The target is a DUF86 domain-containing protein from Acetobacteraceae.

Target sequence: MPRSPEERLQDIREAATDLRDFVGSIETAAFHRIPHADRMGFRALKNALTELGEAVKALPADIVARHPRIDWKGFAGLRDLVTHQYFGLDTKRLLPIIQTEIPALLVAVEIELRLEDSSS

Starting minibinder sequence: MLKEDVIEAMKELFEELASNVNLPGLRLDVYIERIKEAKSEEEIFEIAGEFIKDVKEYASKFLNQ

In silico complex, binder last:
């Protein structure tokens, strides 16, 4: 069965929350060292960013259109950003996304999840 | 006509966010009052858009400490 829009929103919430919590649990300098010194952190970041980008790409256009202040193209491009970082992960570009854009994304996702619960 | 269940769901969401101690200084009370006065889903999404803008600005200020 294909995943529903609600299931896609839940996927986004999980990946975005994981990213926010991970970055919030470590010092900024440690985050920037991940590509060179933290192989498990590197794998975790790449996996969460890929899952987030794939779930955003799968959202219906009407959900996307309701939240024009969210950088949907930026989130959808996260997989490409991570993949094109051949010699490492560009943590300088990623950190502001995780710290500013992801909290905004989570607001939009929670609104949509609450509207789905209220629509029945 | 705006559905009352949508207004209540948005109010509950914003109240949950207001209980989040990690976002001090965000004016959630202003947004809750605007949600209560909203007359259409379009107004709800406009209010949400402004809230999202403030969340980004708050987060950006935290990073610039």
């Amino acid at each position: 069965m294909p995943r529903s829009p609600e299931e896609r929103l839940q996927d986004i919430r999980e990946a975005a929350t994981d990213l926010r919590d991970f970055v919030g649990s470590i010092e900024t300098a440690a985050f920037h060292r991940i590509p060179h010194a933290d192989r498990m952190g590197f794998r975790a970041l790449k996996n969460a960013l890929t899952e987030l980008g794939e779930a955003v790409k799968a959202l219906p256009a009407d959900i996307v259109a309701r939240h024009p202040r969210i950088d949907w193209k930026g989130f959808a491009g996260l997989r490409d950003l991570v993949t094109h970082q051949y010699f490492g992960l560009d943590t300088k570009r990623l950190l502001p996304i995780i710290q500013t854009e992801i909290p905004a994304l989570l607001v939009a996702v929670e609104i949509e999840l609450r509207l789905e619960d209220s629509s029945s | 006509m705006l559905k009352e269940d949508v207004i209540e769901a948005m109010k509950e969401l914003f109240e949950e966010l207001a209980s989040n101690v990690n976002l001090p200084g965000l004016r959630l009370d202003v947004y809750i009052e605007r949600i209560k006065e909203a007359k259409s889903e379009e107004e709800i999404f406009e209010i949400a858009g402004e809230f999202i803008k403030d969340v980004k600005e708050y987060a950006s200020k935290f990073l610039n400490q």

All structures and effects on binding described here are computational predictions, not measurements.

## Candidate 1: M10L and L63H

The binder mutations M10L and L63H give a candidate that ranks better than the starting design. In helix 1, Leu10 keeps methionine's contact with target Ile111, possibly benefiting from a less flexible side chain. In helix 3, His63 gives up leucine's packing against target Pro96 and Gln99. The contacts do not explain the gain, but the candidate becomes the parent sequence.

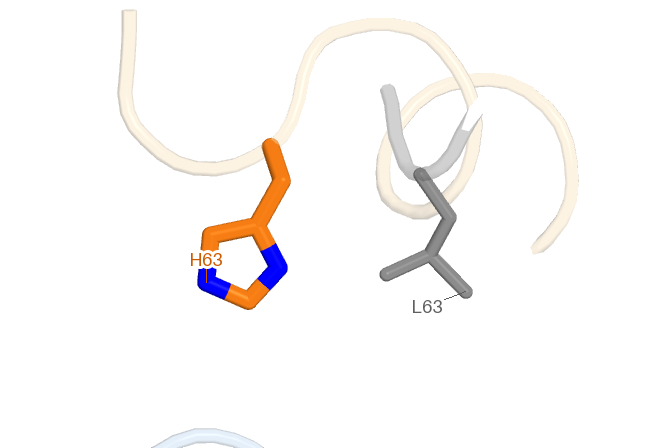
L63H, with the old binder overlaid on the new pose; old side chains are gray, new ones orange and target residues blue, though none is near enough to appear here. Only one of the repeated predictions is pictured each time, with dashes for its possible hydrogen bonds; the discussion ignores those that don't recur across predictions.

## Candidate 2: L13F and I52M

L13F with I52M ranks far worse and is discarded. In the parent, Leu13 lies against target Leu106, Val107 and Glu110, and Ile52 of helix 3 against target Ala104 and Val107. Bulkier or longer side chains may fit this shared patch poorly, but no reliable complex emerges to show it.

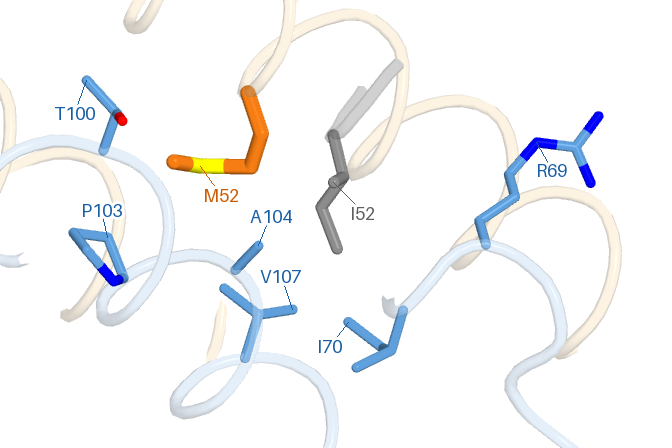
I52M beside target Ile70, Ala104 and Val107.

## Candidate 3: K53E and S60K

Together, K53E and S60K in helix 3 are expected to enhance affinity. Lys53 places a positive charge beside target Arg69, whereas Glu53 keeps the contact and presumably relieves the repulsion. Lys60 reaches target Thr100, where the shorter serine has no stable partner. Either could contribute, and both join the parent sequence.

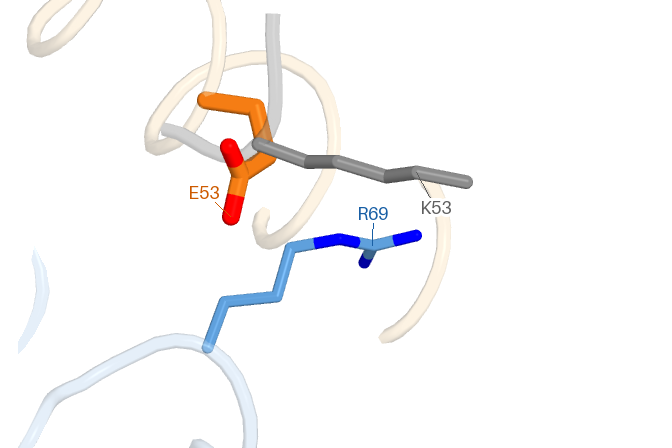
K53E beside target Arg69.

## Candidate 4: L13M and V21F

With L13M and V21F, the design ranks far better. Met13 retains leucine's contacts with target Leu106 and Val107 and also reaches Glu110, suggesting that an unbranched chain follows this helical surface well. Loop residue Phe21 grazes target Gln99, where valine has no lasting contact. Their contributions cannot be separated, and both are carried forward.

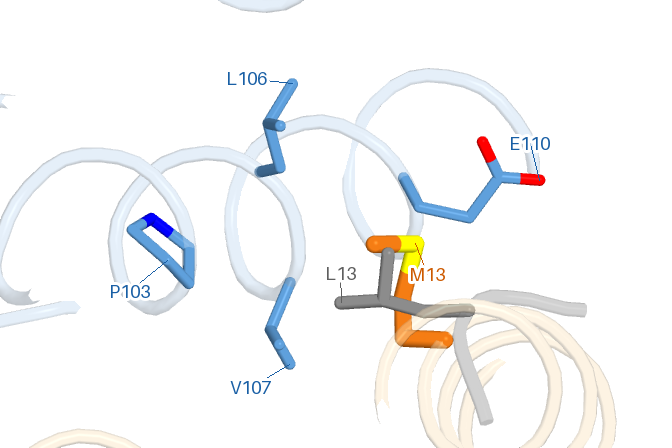
L13M with target Pro103, Leu106, Val107 and Glu110.

## Candidate 5: E46D and I52Y

E46D and I52Y, both in helix 3, are expected to reduce affinity. Asp46 preserves the salt bridge to target Arg69. Tyr52 keeps isoleucine's target partners, Ile70, Ala104, Val107 and Ala108, while adding contact with Arg69 and a hydrogen bond to His67. More contacts need not mean a better fit, and the ring may be too large here. The parent sequence stands.

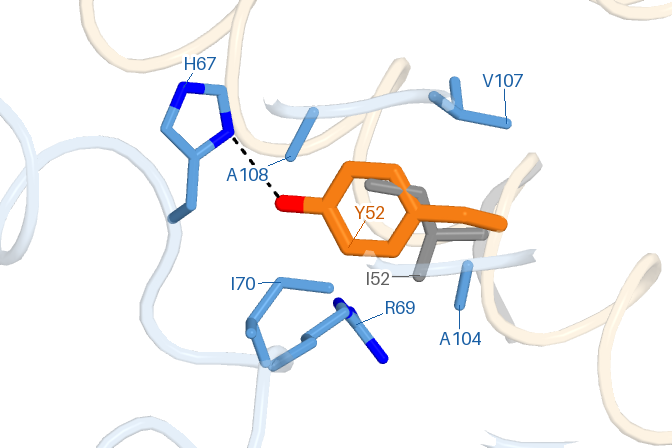
I52Y among target His67, Arg69, Ile70, Ala104, Val107 and Ala108.

## Candidate 6: E50D and I52V

Pairing E50D with I52V leaves the ranking essentially unchanged. Asp50 in helix 3 turns a marginal contact with target Arg69 into a salt bridge, while the smaller Val52 keeps target Ala104 and Val107 but loses Ile70 and Ala108. The effects may cancel, or both may be small. Neither mutation is adopted.

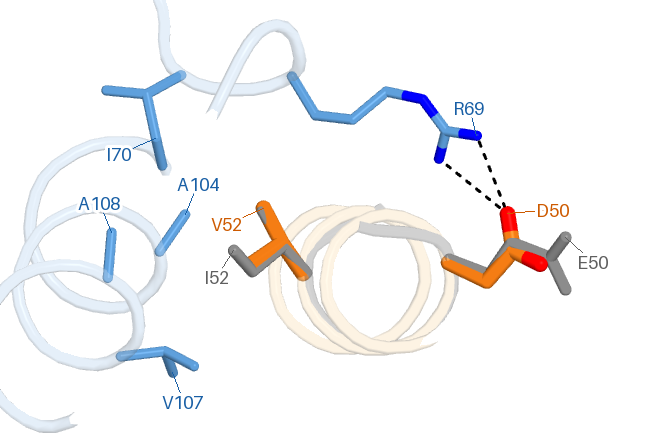
I52V and E50D with target Arg69, Ile70, Ala104, Val107 and Ala108.

## Candidate 7: E8Q and L17V

The helix 1 pair E8Q and L17V ranks far worse. Neutral Gln8 loses glutamate's contact with target Arg114, and binder position 17 moves from target Pro103 to Val107. Binder Leu2 and Asp5 also lose packing on target Leu115. Valine, being β-branched, is less suited to helices than leucine and may disturb how this one lies. Both mutations are dropped.

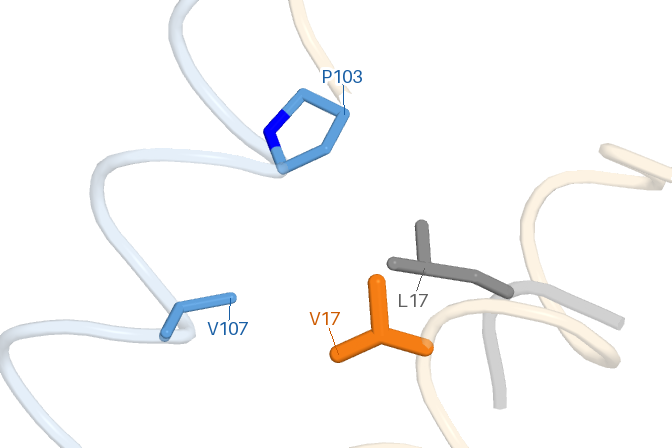
L17V near target Pro103 and Val107.

## Candidate 8: F45Y and A48L

F45Y and A48L in helix 3 are expected to reduce affinity sharply. Phe45 rests against target Arg66, His67 and Leu115, but the more polar tyrosine loses Leu115. Leu48 presses on target Ile111, which alanine only brushes. The hydroxyl or the extra bulk may hold the surfaces apart, consistent with binder Ile52 losing target Ala108. The parent is retained.

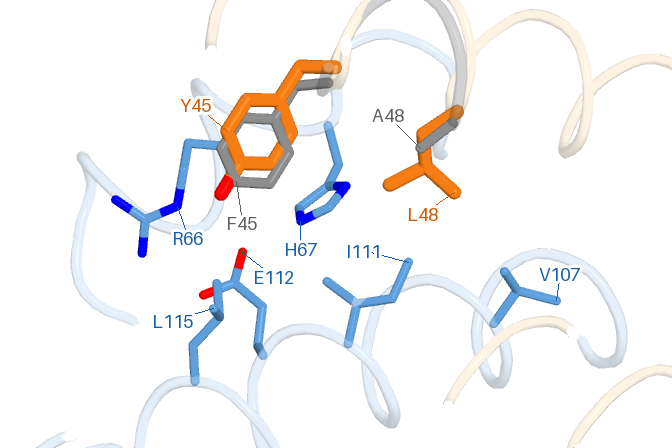
F45Y and A48L with target Arg66, His67, Ile111 and Leu115.

## Candidate 9: E46V and F51L

A candidate carrying E46V and F51L ranks far worse and is set aside. Val46 cannot form glutamate's salt bridge with target Arg69. Leu51, also in helix 3, still meets target Val107 but offers less surface than phenylalanine. Lost charge, a poorer helix former or the missing ring could each be responsible.

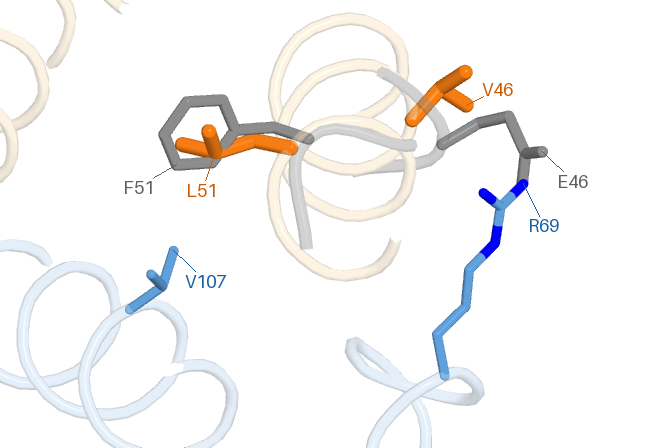
F51L and E46V with target Arg69 and Val107.

## Candidate 10: E46Y and K60H

E46Y with K60H ranks about level with the parent sequence, which is kept. Tyr46 trades the salt bridge for a faint contact with target Arg69, and His60 only skims target Thr100, where lysine packs. The bridge therefore seems dispensable, so candidate 9 more likely suffers from valine itself or from F51L.

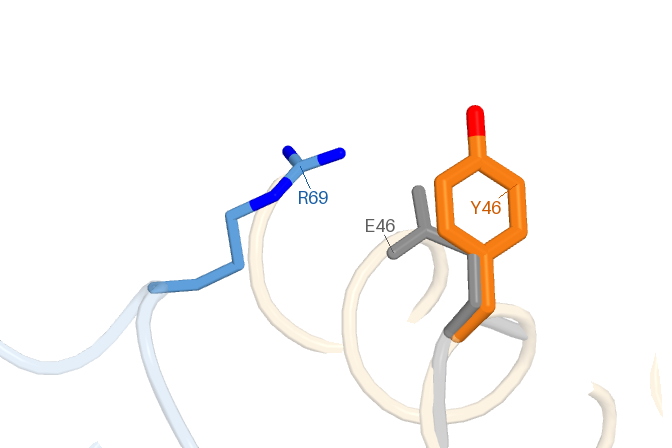
E46Y beside target Arg69.

## Candidate 11: L10V and V55S

For L10V and V55S, the prediction is greatly reduced affinity. In the parent, Leu10 lightly touches target Val107 and Ile111, and Val55 of helix 3 covers target Pro103. Both mutations remove nonpolar surface, which might weaken the interface or the binder's own core. The candidate cannot be placed reliably on the target and is rejected.

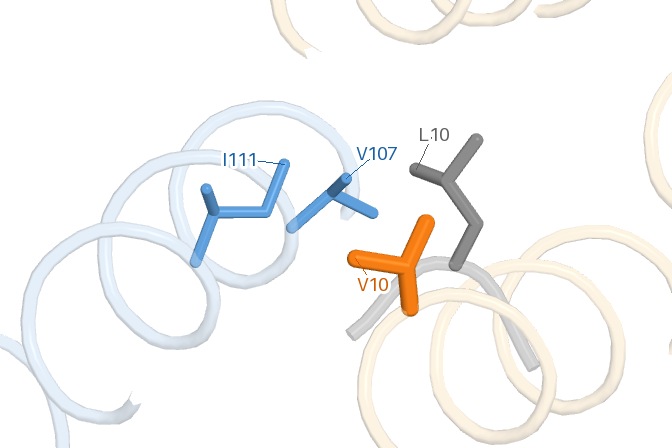
L10V near target Val107 and Ile111.

## Candidate 12: L2I and F45N

Combining L2I with F45N gives a far worse rank, and neither is kept. Binder Leu2 in helix 1 and Phe45 normally converge on target Leu115. Small, polar asparagine is a poor substitute for an aromatic ring and seems the likelier cause, although the binding geometry is uncertain and L2I may contribute.

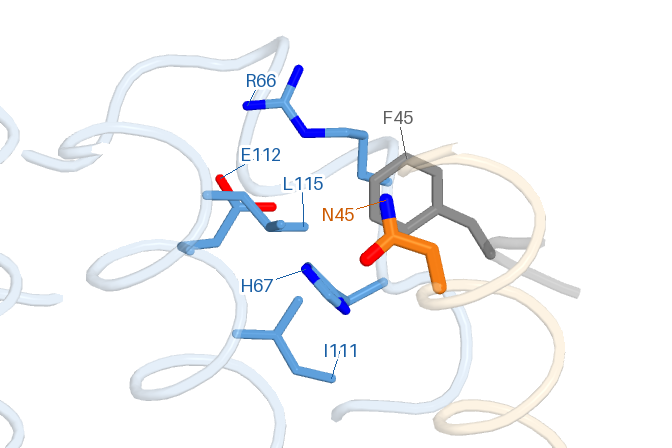
F45N with target Arg66, His67, Ile111 and Leu115.

## Candidate 13: A9M and E12A

A9M and E12A in helix 1 are expected to reduce affinity substantially. The parent's Ala9 sits against target Glu110 and Ile111, while its Glu12 just reaches target Glu110 and Arg114. Methionine may not fit where a methyl group suffices, or the lost charge may matter; there is no dependable pose to distinguish these. The parent sequence is unchanged.

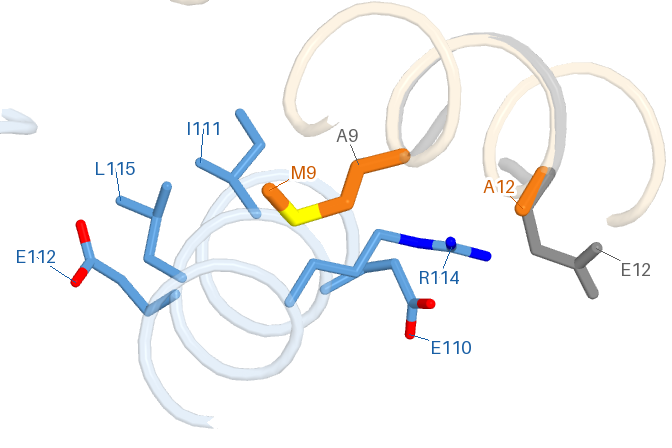
A9M and E12A overlaid on the parent's pose, near target Glu110, Ile111 and Arg114.

## Candidate 14: E8M and E16S

E8M and E16S in helix 1 make no appreciable difference to the ranking and are not adopted. Met8 maintains the packing against target Arg114, and Ser16 replaces a salt bridge to target Arg20 with a hydrogen bond. Neither negative charge appears essential when the contact survives.

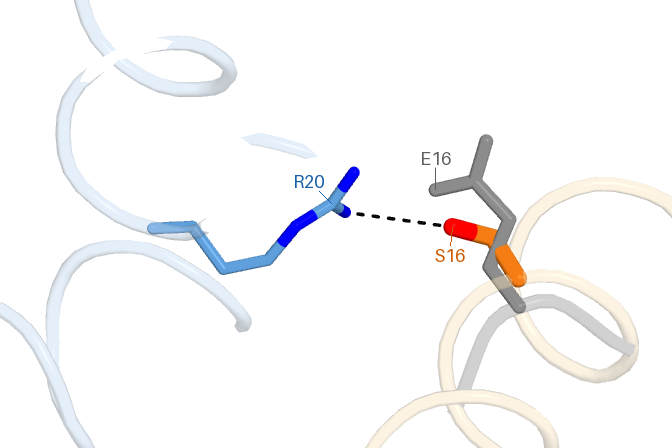
E16S beside target Arg20.

## Candidate 15: E12Q and V55A

With E12Q and V55A, the candidate ranks far worse and is discarded. Gln12 loses the light contacts with target Glu110 and Arg114, Ala55 no longer holds target Pro103, and the binder shifts on the target. Alongside candidate 11, this suggests that position 55 needs valine's bulk. However, both candidates that replace binder Glu12 also fare badly, so the cause remains open.

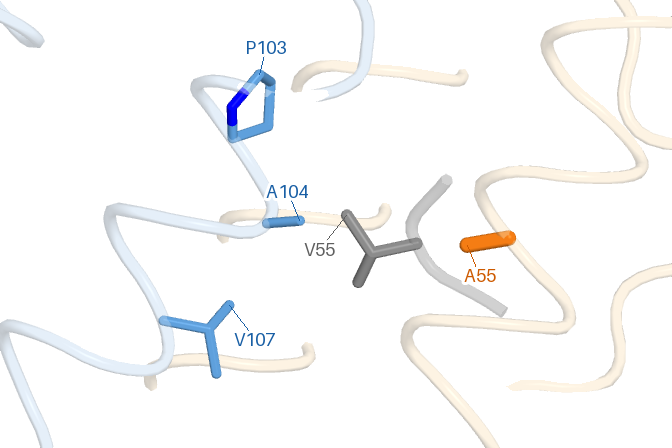
V55A near target Pro103, Ala104 and Val107.

## Candidate 16: L17N and N20H

L17N and N20H, toward the end of helix 1, are expected to enhance affinity. His20 lies against target Arg20 and hydrogen-bonds to it, whereas asparagine hardly reaches it. Asn17 exchanges leucine's packing on target Pro103 for glancing contacts with Pro103 and Val107. Histidine's flat, polar ring plausibly outweighs that loss, though it is not tested alone. Both mutations are kept.

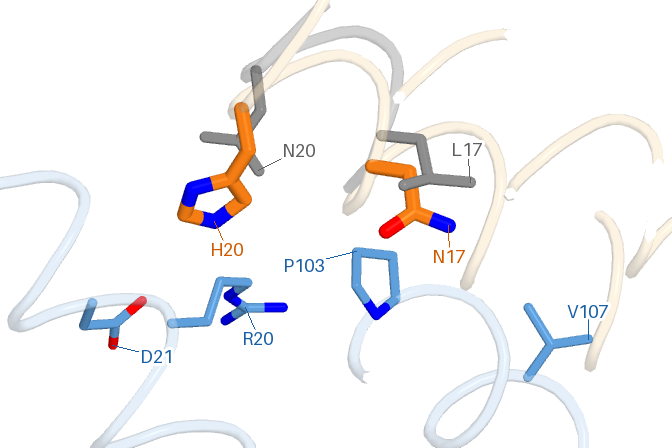
N20H and L17N with target Arg20, Asp21, Pro103 and Val107.

## What the target favors

Candidate 16 is the best design overall. It carries M10L, L13M, L17N, N20H, V21F, K53E, S60K and L63H, ranks far better than the start and has a confidently predicted interface.

Final sequence: MLKEDVIEALKEMFEENASHFNLPGLRLDVYIERIKEAKSEEEIFEIAGEFIEDVKEYAKKFHNQ

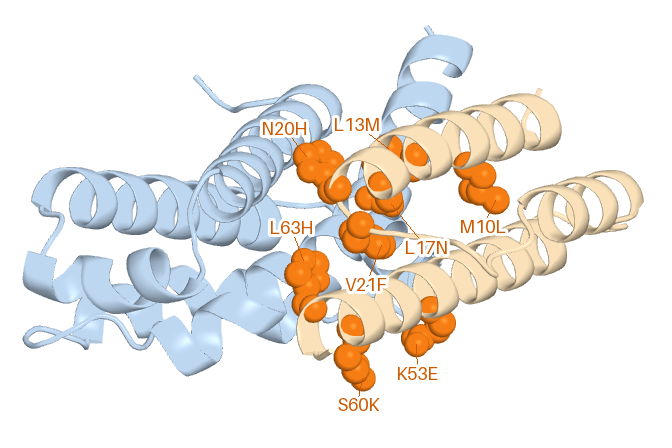
The final complex, with the target pale blue, the binder pale orange and side chains that differ from the start as orange spheres.

The predictions favor a binder whose helices 1 and 3 cover the target's nonpolar stripe from Pro103 through Val107 and Ile111 to Leu115. Because the mutations come in pairs, individual preferences are inferences. On helix 1, the favored pattern is a small Ala9 with Leu10 and a flexible, hydrophobic Met13. On helix 3, it is phenylalanine at 45 and 51, isoleucine or possibly valine at 52, and Val55 against target Pro103.

Around this stripe, the predictions favor acidic or hydrogen-bonding partners for the target's arginines: binder Glu53 beside Arg69, and binder His20 and Glu16 beside Arg20. Binder Lys56, never varied, bonds to the backbone of target Arg69 and forms a salt bridge with target Glu101. Binder positions 8, 16, 46 and 60 accept some substitutions.

The binder changes to avoid are a positive charge at 53, added bulk at 9 or 48, aromatic rings at 13 or 52, greater polarity at 45, and smaller side chains at 10, 51 or 55. Replacing Glu12 or placing valine at 17 or 46 also accompanies large predicted losses.